Scientist: The target is holo-ACP synthase from Faecalibaculum rodentium: MIEGTGCDLVRISRIDRYLDQLETRILSQADRRLAAGFSRKRRLEFAAGRFALKESLVKAFHGTRTAGSFLIETGESGQPVVVGERLRISCSVSHDGEYAMAWVVVES

The starting nanobody, numbered sequentially along its chain, is: QVQLVESGGGLVQVGGSLRLSCVVSGSSIRGSFMGWYRQAPGKRREMVADITSFNLTDYAGSVKGRFTISRDNAKKTSYLQMNNVKPEDTGVYYCRLENSGTYWGQGTQVTVSS

Folding the sequences together gives this model.
């Protein structure tokens, strides 16, 4: 049963000024280490994807959870994975240079 | 229809403090960016402070350390705490809400007197 869905589209340039705060407050430790090896452009795309994904999660849980309560890691294929949740969460992130988009389905 | 109503403007002495409020109706502010902009006569409207849905903040260099933006999602309100005000802070202050659209308030006048 689908308990909720959420999506979010963010203009990457809109969050550029927040890059350092995003990396410190939004990324997991492992993802921060992964991103440290990226160019600034790739760091920004990666962080924008996580921003959009956390927004999507908040929407999918109908605002009952804060963005900080979700832990997101990077899977073996480079995909985002929401960990530590009892509900099944499927998600995806995409970007094209100007925008990042995330989508979430939450199932029981 | 989304409406933003600023309040708290007025006359304040140099070095004083003032708190502006922006109340949003017709929409939740959860998941939105909110901001405060200002315009002095003959000048462009400039960003003063910006806040994300996750309470990440950014400030114009001229106000950093003196102004603080905050939000209360339950009250659909954004605040701008203005401390140690200077004559150059004089202008009309506008609240901005950014979600699927961009919305502005009508503005509230702040006048810093010596």
């Amino acid at each position: 049963m689908i308990e909720g869905t959420g999506c979010d589209l963010v203009r990457i340039s809109r969050i550029d000024r927040y890059l350092d705060q995003l990396e410190t407050r939004i990324l997991s430790q492992a993802d921060r280490r992964l991103a440290a090896g990226f160019s600034r452009k790739r760091r920004l795309e990666f962080a924008a994807g996580r921003f959009a994904l956390k927004e999507s999660l908040v929407k999918a849980f109908h605002g009952t959870r804060t963005a900080g309560s979700f832990l997101i890691e990077t899977g073996e294929s480079g995909q985002p994975v929401v960990v530590g949740e009892r509900l099944r969460i499927s998600c995806s992130v995409s970007h094209d240079g100007e925008y990042a988009m995330a989508w979430v389905v939450v199932e029981s | 229809q989304v409406q933003l109503v600023e309040s708290g403007g007025g006359l304040v002495q140099v070095g004083g403090s003032l708190r502006l409020s922006c109340v949003v109706s017709g929409s939740s502010i959860r998941g939105s960016f909110m901001g405060w902009y200002r315009q002095a006569p003959g000048k462009r409207r400039e960003m003063v402070a910006d806040i994300t849905s996750f309470n990440l903040t950014d400030y114009a260099g001229s106000v950093k350390g003196r102004f603080t933006i905050s939000r209360d999602n339950a009250k659909k309100t954004s605040y701008l705490q203005m401390n140690n005000v200077k004559p150059e802070d004089t202008g009309v202050y506008y609240c901005r809400l950014e979600n699927s659209g961009t919305y502005w308030g009508q503005g509230t006048q702040v006048t810093v007197s010596s």

All structures and changes in binding here are computed, not measured.

What does F54L do? In the binder's CDR2, F54 rests against target I26, F51, K54, E55 and A67.

Colleague: It ranks higher and becomes the parent sequence. L54 keeps target F51, E55 and A67, while binder D50, N55 and L56 gain contacts with target R17, R25 and F51, respectively. A smaller hydrophobic side chain may let the loop settle better.

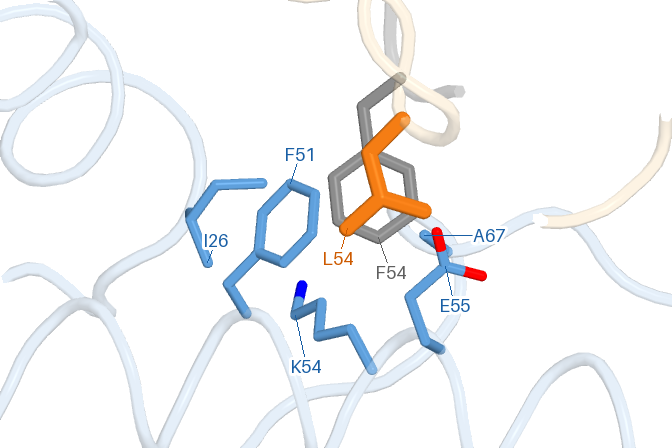
F54L beside target I26, F51 and A67, with the old side chain gray, the new one orange and target residues blue. The close-ups each come from a single predicted structure, whose polar contacts are dashed; the text counts only contacts that most of the models share.

Scientist: What about G31T/F33W/L54F? In CDR1, G31 grazes target E55, and F33 meets target R14, I15 and F51. L54 has the contacts just described.

Colleague: Predicted affinity falls sharply, and no reliable pose emerges. Three enlargements may crowd the interface, but their effects can't be separated.

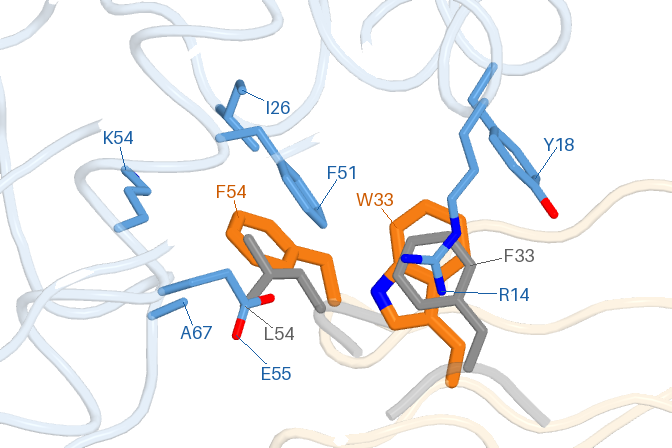
L54F and F33W with target R14, Y18, F51 and E55.

Scientist: And D50E? Binder D50 forms salt bridges with target R14 and R17 and a hydrogen bond with target Y18.

Colleague: This is predicted to be helpful and is carried forward. E50 keeps target R14 and Y18 but loses the R17 bridge. Its longer reach may give the remaining bonds better geometry.

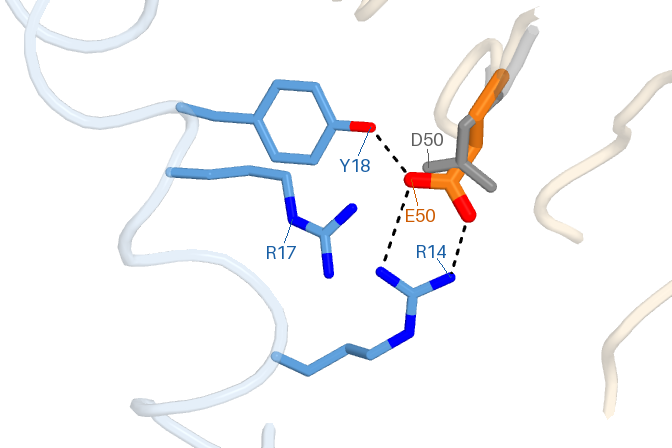
D50E with target R14, R17 and Y18.

Scientist: Next is R30V/L54R/E98Q. R30 brushes target G63, L54 now touches target I26, F51, K54 and E55, and E98 in CDR3 pairs with target R14.

Colleague: The variant ranks far lower and can't be placed with confidence. Arginine may suit the largely hydrophobic patch poorly, and glutamine can't form a salt bridge, but no substitution is isolated.

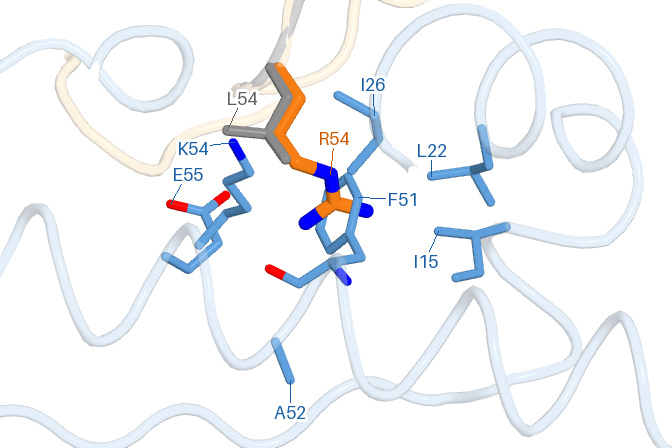
L54R laid onto the parent's pose, among target I26, F51, K54 and E55.

Scientist: How does R30I/N55D/D58W fare? R30 skims target G63, N55 has a backbone hydrogen bond with target R25, and D58 pairs with target R17 and touches Y18.

Colleague: It is expected to be a stronger binder, and all three substitutions stay. W58 lies against target R17 and Y18, D55 keeps the backbone bond, and I30 grazes target V58 and G63. Binder L56 also regains target F51. Tryptophan's broad ring suits arginine and tyrosine neighbors, though the credit may be shared.

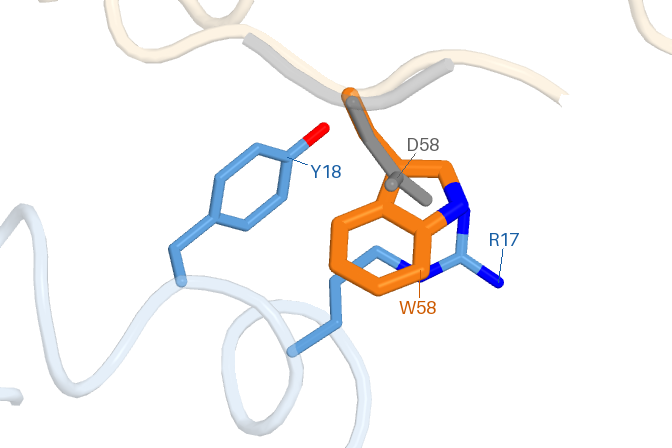
D58W with target R17 and Y18.

Scientist: What happens with L56F? Binder L56 nestles among target Y18, Q21, L22, R25, I26 and F51.

Colleague: Predicted affinity falls. F56 has the same partners, but binder F33 loses target I15 and binder L54 loses target I26. The ring may push its neighbors out of place.

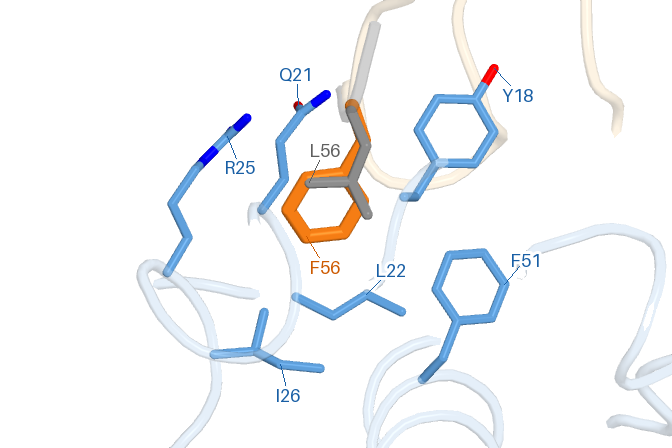
L56F among target Y18, L22, I26 and F51.

Scientist: E50K reverses the charge of the binder residue bonded to target R14 and Y18. What follows?

Colleague: It is predicted to be very harmful, with no dependable pose. Lysine probably turns attraction to target R14 into repulsion.

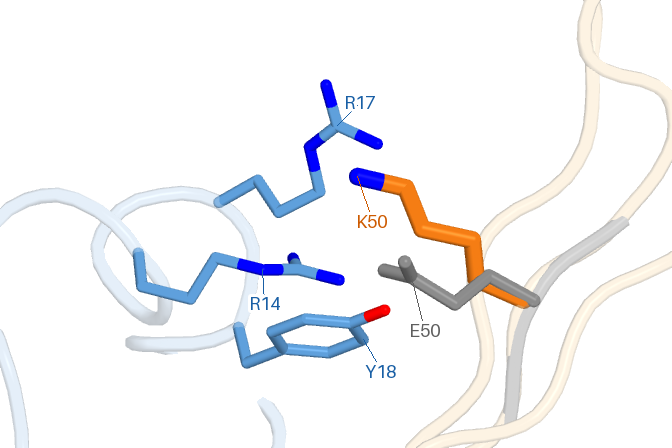
E50K laid onto the parent's pose, near target R14, R17 and Y18.

Scientist: And T52E, where the binder's threonine sits against target Y18 and F51?

Colleague: That ranks far lower. Its placement is uncertain, but burying a longer, charged side chain against two aromatic rings is probably costly.

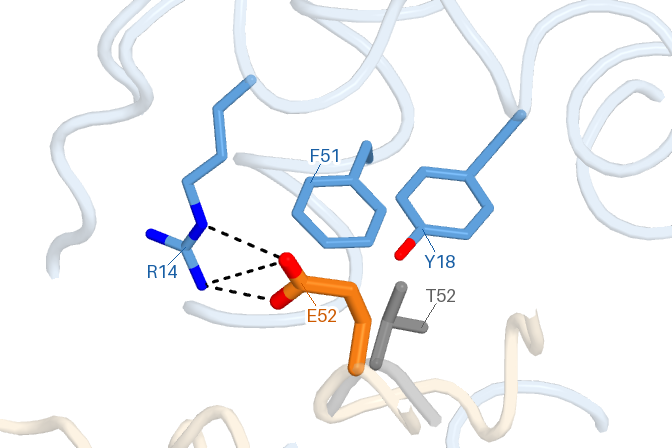
T52E with target R14, Y18 and F51.

Scientist: What about T52L, against those same rings?

Colleague: Predicted affinity drops steeply. L52 still touches both, but nearby contacts shift and binder L56 loses target I26. Together, the two substitutions suggest that space here is limited, whatever the polarity.

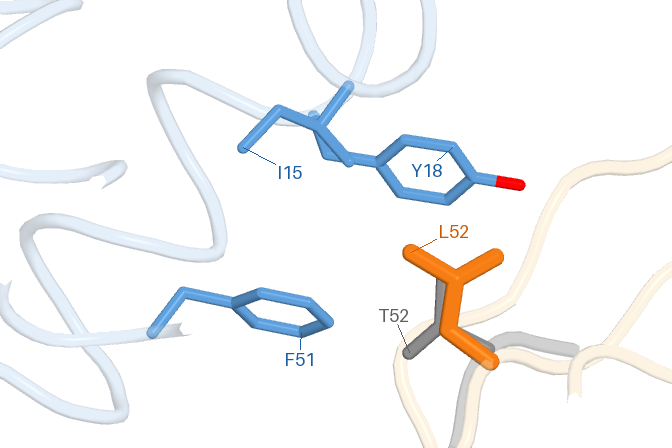
T52L with target I15, Y18 and F51.

Scientist: Take L54S/E98K. L54 currently contacts target I26, F51 and E55, and E98 has its salt bridge to target R14.

Colleague: The pair is predicted to destabilize the complex greatly. S54 keeps target F51 and hydrogen-bonds to target E55 but loses I26, while K98 puts a positive charge near target R14. Lost packing and repulsion could both contribute.

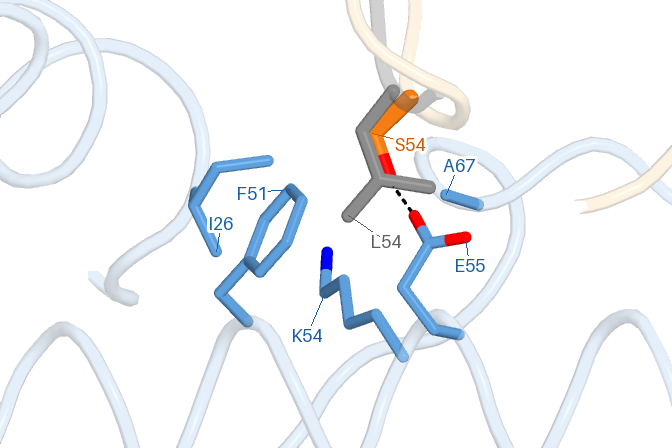
L54S with target I26, F51 and E55.

Scientist: What does T57I do? Binder T57 makes a backbone hydrogen bond with target Q21.

Colleague: It is predicted to be harmless, ranking about level, so the parent sequence keeps T57. The bond persists with isoleucine, presumably because it doesn't depend on this side chain.

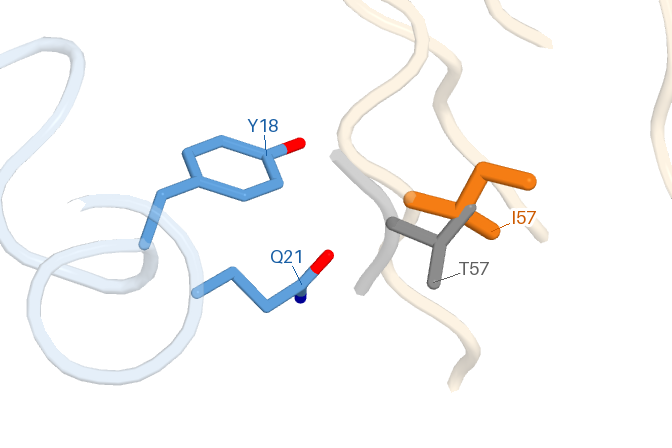
T57I with target Y18 and Q21.

Scientist: And I30Y/L56F? I30 lightly touches target V58 and G63, and L56 occupies its site around target L22 and I26.

Colleague: A much weaker binder is expected. Y30 rests on target G63 and F56 keeps leucine's partners, but binder F33, L54 and D55 lose contacts with target I15, I26 and R25, respectively. The first two losses also occur with L56F alone, suggesting the same crowding.

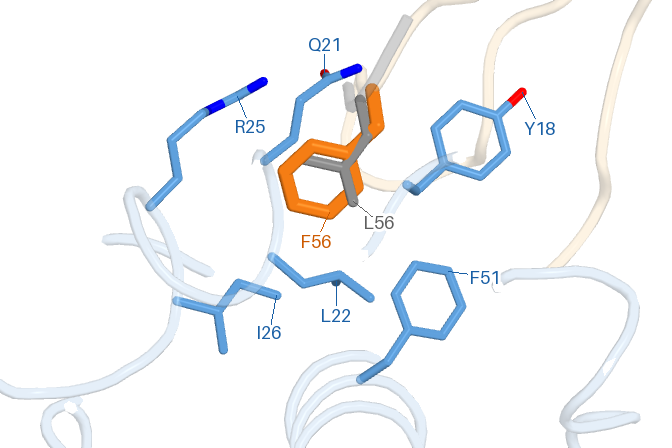
L56F with target Y18, L22, R25 and I26.

Scientist: How about G31V/D55E? G31 only just reaches target E55, and binder D55 has the backbone bond to target R25.

Colleague: Predicted affinity rises, and this becomes the parent sequence. V31 meets target E55, V58 and K59, and binder E55 keeps the backbone bond. Binder I30 and S53 gain packing, while F33, L54 and L56 each give up some. Valine plausibly fills space that glycine leaves empty, though its effect isn't isolated.

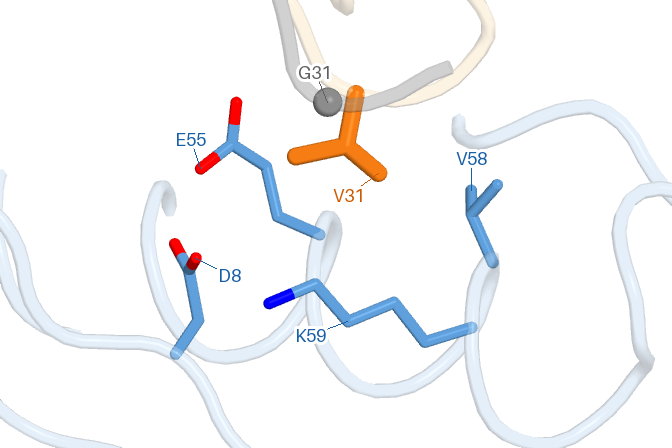
G31V with target E55, V58 and K59.

Scientist: Consider F33Y/L56W. F33 now touches target R14 and F51, and L56 touches target Y18, Q21, L22, R25 and I26.

Colleague: It ranks far lower and yields no trustworthy pose. Crowding by tryptophan would fit the L56F result, but tyrosine's hydroxyl may matter too.

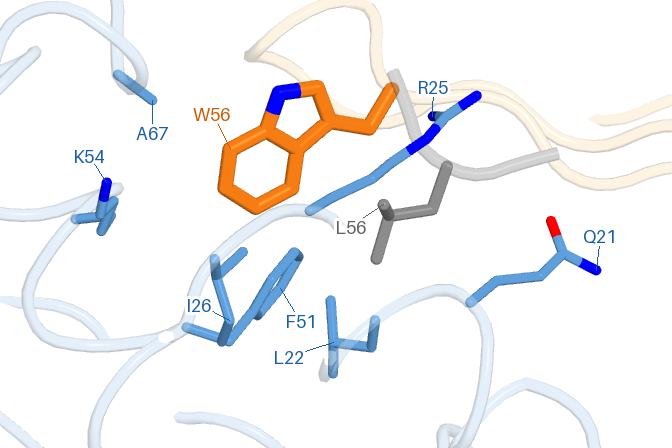
L56W with target L22, R25, I26 and F51.

Scientist: What of F33S, replacing the binder's ring beside target R14 and F51?

Colleague: It is predicted to be strongly harmful. S33 hydrogen-bonds to target R14 but loses F51, and binder V31 and S53 no longer pack against target E55. The new bond apparently can't replace the ring's broad nonpolar surface.

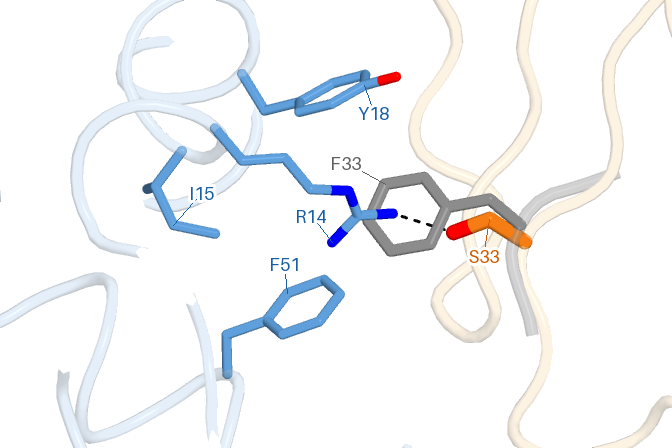
F33S with target R14, I15, Y18 and F51.

Scientist: And I30M/L54F/L56I? I30 contacts target V58, L54 contacts target I26, F51, K54 and A67, and L56 remains in its site beside target I26.

Colleague: This variant ranks lower. M30 adds target G63 and F54 adds a backbone bond to target R25, but binder E55 loses its own. I56 loses target I26, and binder T52 loses target F51. The altered shapes may fit less well together.

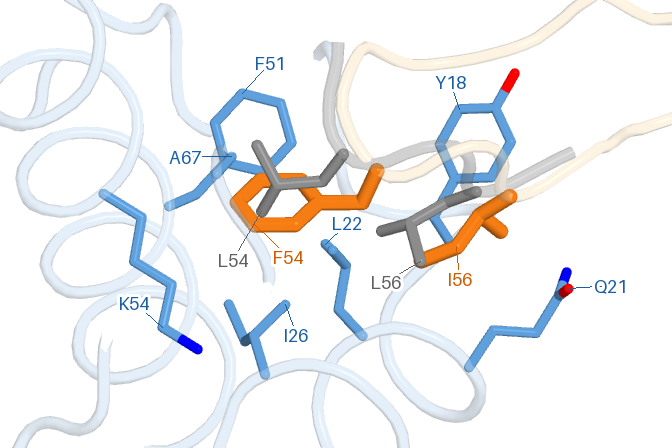
L54F and L56I with target Y18, L22, I26 and F51.

Scientist: What about F33W/L54F? F33 leans on target R14 and F51, and L54 on target I26, F51, K54 and A67.

Colleague: It is predicted to destabilize the complex. W33 adds target I15, Y18 and a hydrogen bond to E55, and F54 adds target R25 and E55. However, binder V31 and S53 lose packing on target E55, and binder L56 loses target I26. The larger rings may gain contacts at their neighbors' expense.

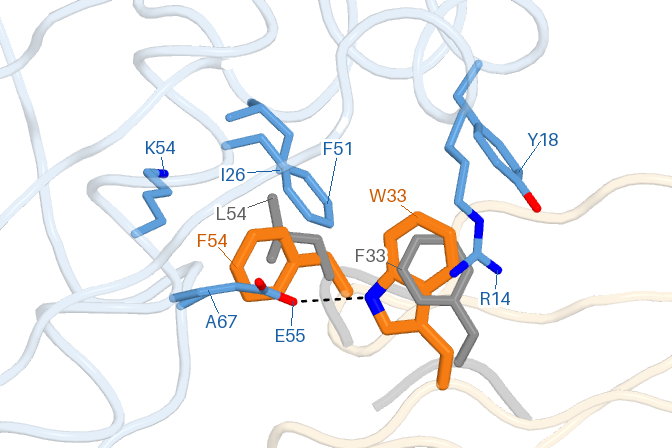
L54F and F33W with target Y18, I26, F51 and E55.

Scientist: How does V31Q/T52G/L56N fare? V31 touches target E55, V58 and K59, T52 touches target Y18 and F51, and L56 touches target Y18, Q21, L22, R25 and I26.

Colleague: Predicted affinity falls greatly, and the pose is unresolved. Each substitution removes a packing side chain or makes it polar, which probably erodes the hydrophobic contact.

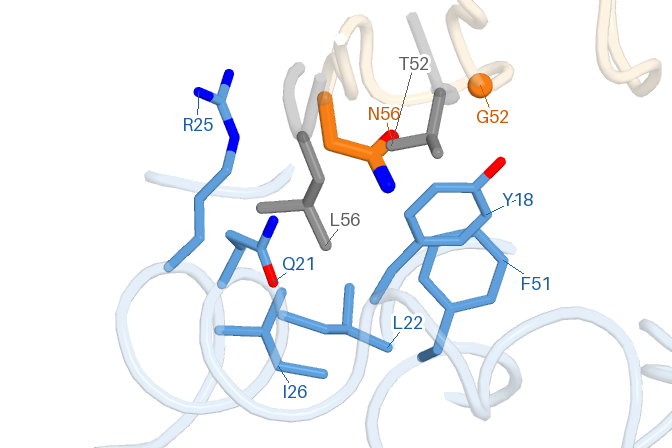
L56N and T52G with target Y18, L22, I26 and F51.

Scientist: Which design is best overall?

Colleague: The one carrying R30I/G31V/D50E/F54L/N55E/D58W ranks far higher than the start and has a confidently predicted interface: QVQLVESGGGLVQVGGSLRLSCVVSGSSIIVSFMGWYRQAPGKRREMVAEITSLELTWYAGSVKGRFTISRDNAKKTSYLQMNNVKPEDTGVYYCRLENSGTYWGQGTQVTVSS

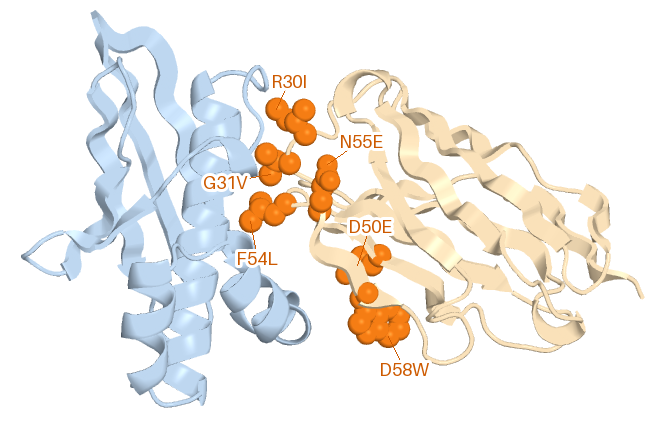
The final complex, with the target pale blue, the binder pale orange and side chains that differ from the start as orange spheres.

Scientist: So what does this target want from a binder?

Colleague: The predictions favor an interface carried mainly by CDR2, with closely fitted side chains around target Y18, I26 and F51: leucines at binder 54 and 56, a compact threonine at 52, and phenylalanine from CDR1 at 33. They also favor glutamates at binder 50 and 98, facing target R14.

Binder W58 against target R17 and Y18, and I30 and V31 near target V58, appear useful, though each arrives with other substitutions. Binder S53 hydrogen-bonds to target E55, while binder 55 and 57 make backbone bonds and seem more tolerant.

The predictions argue against adding positive charge near target R14, enlarging binder 52, putting aromatic rings at 54 or 56, or making 33, 54 or 56 polar.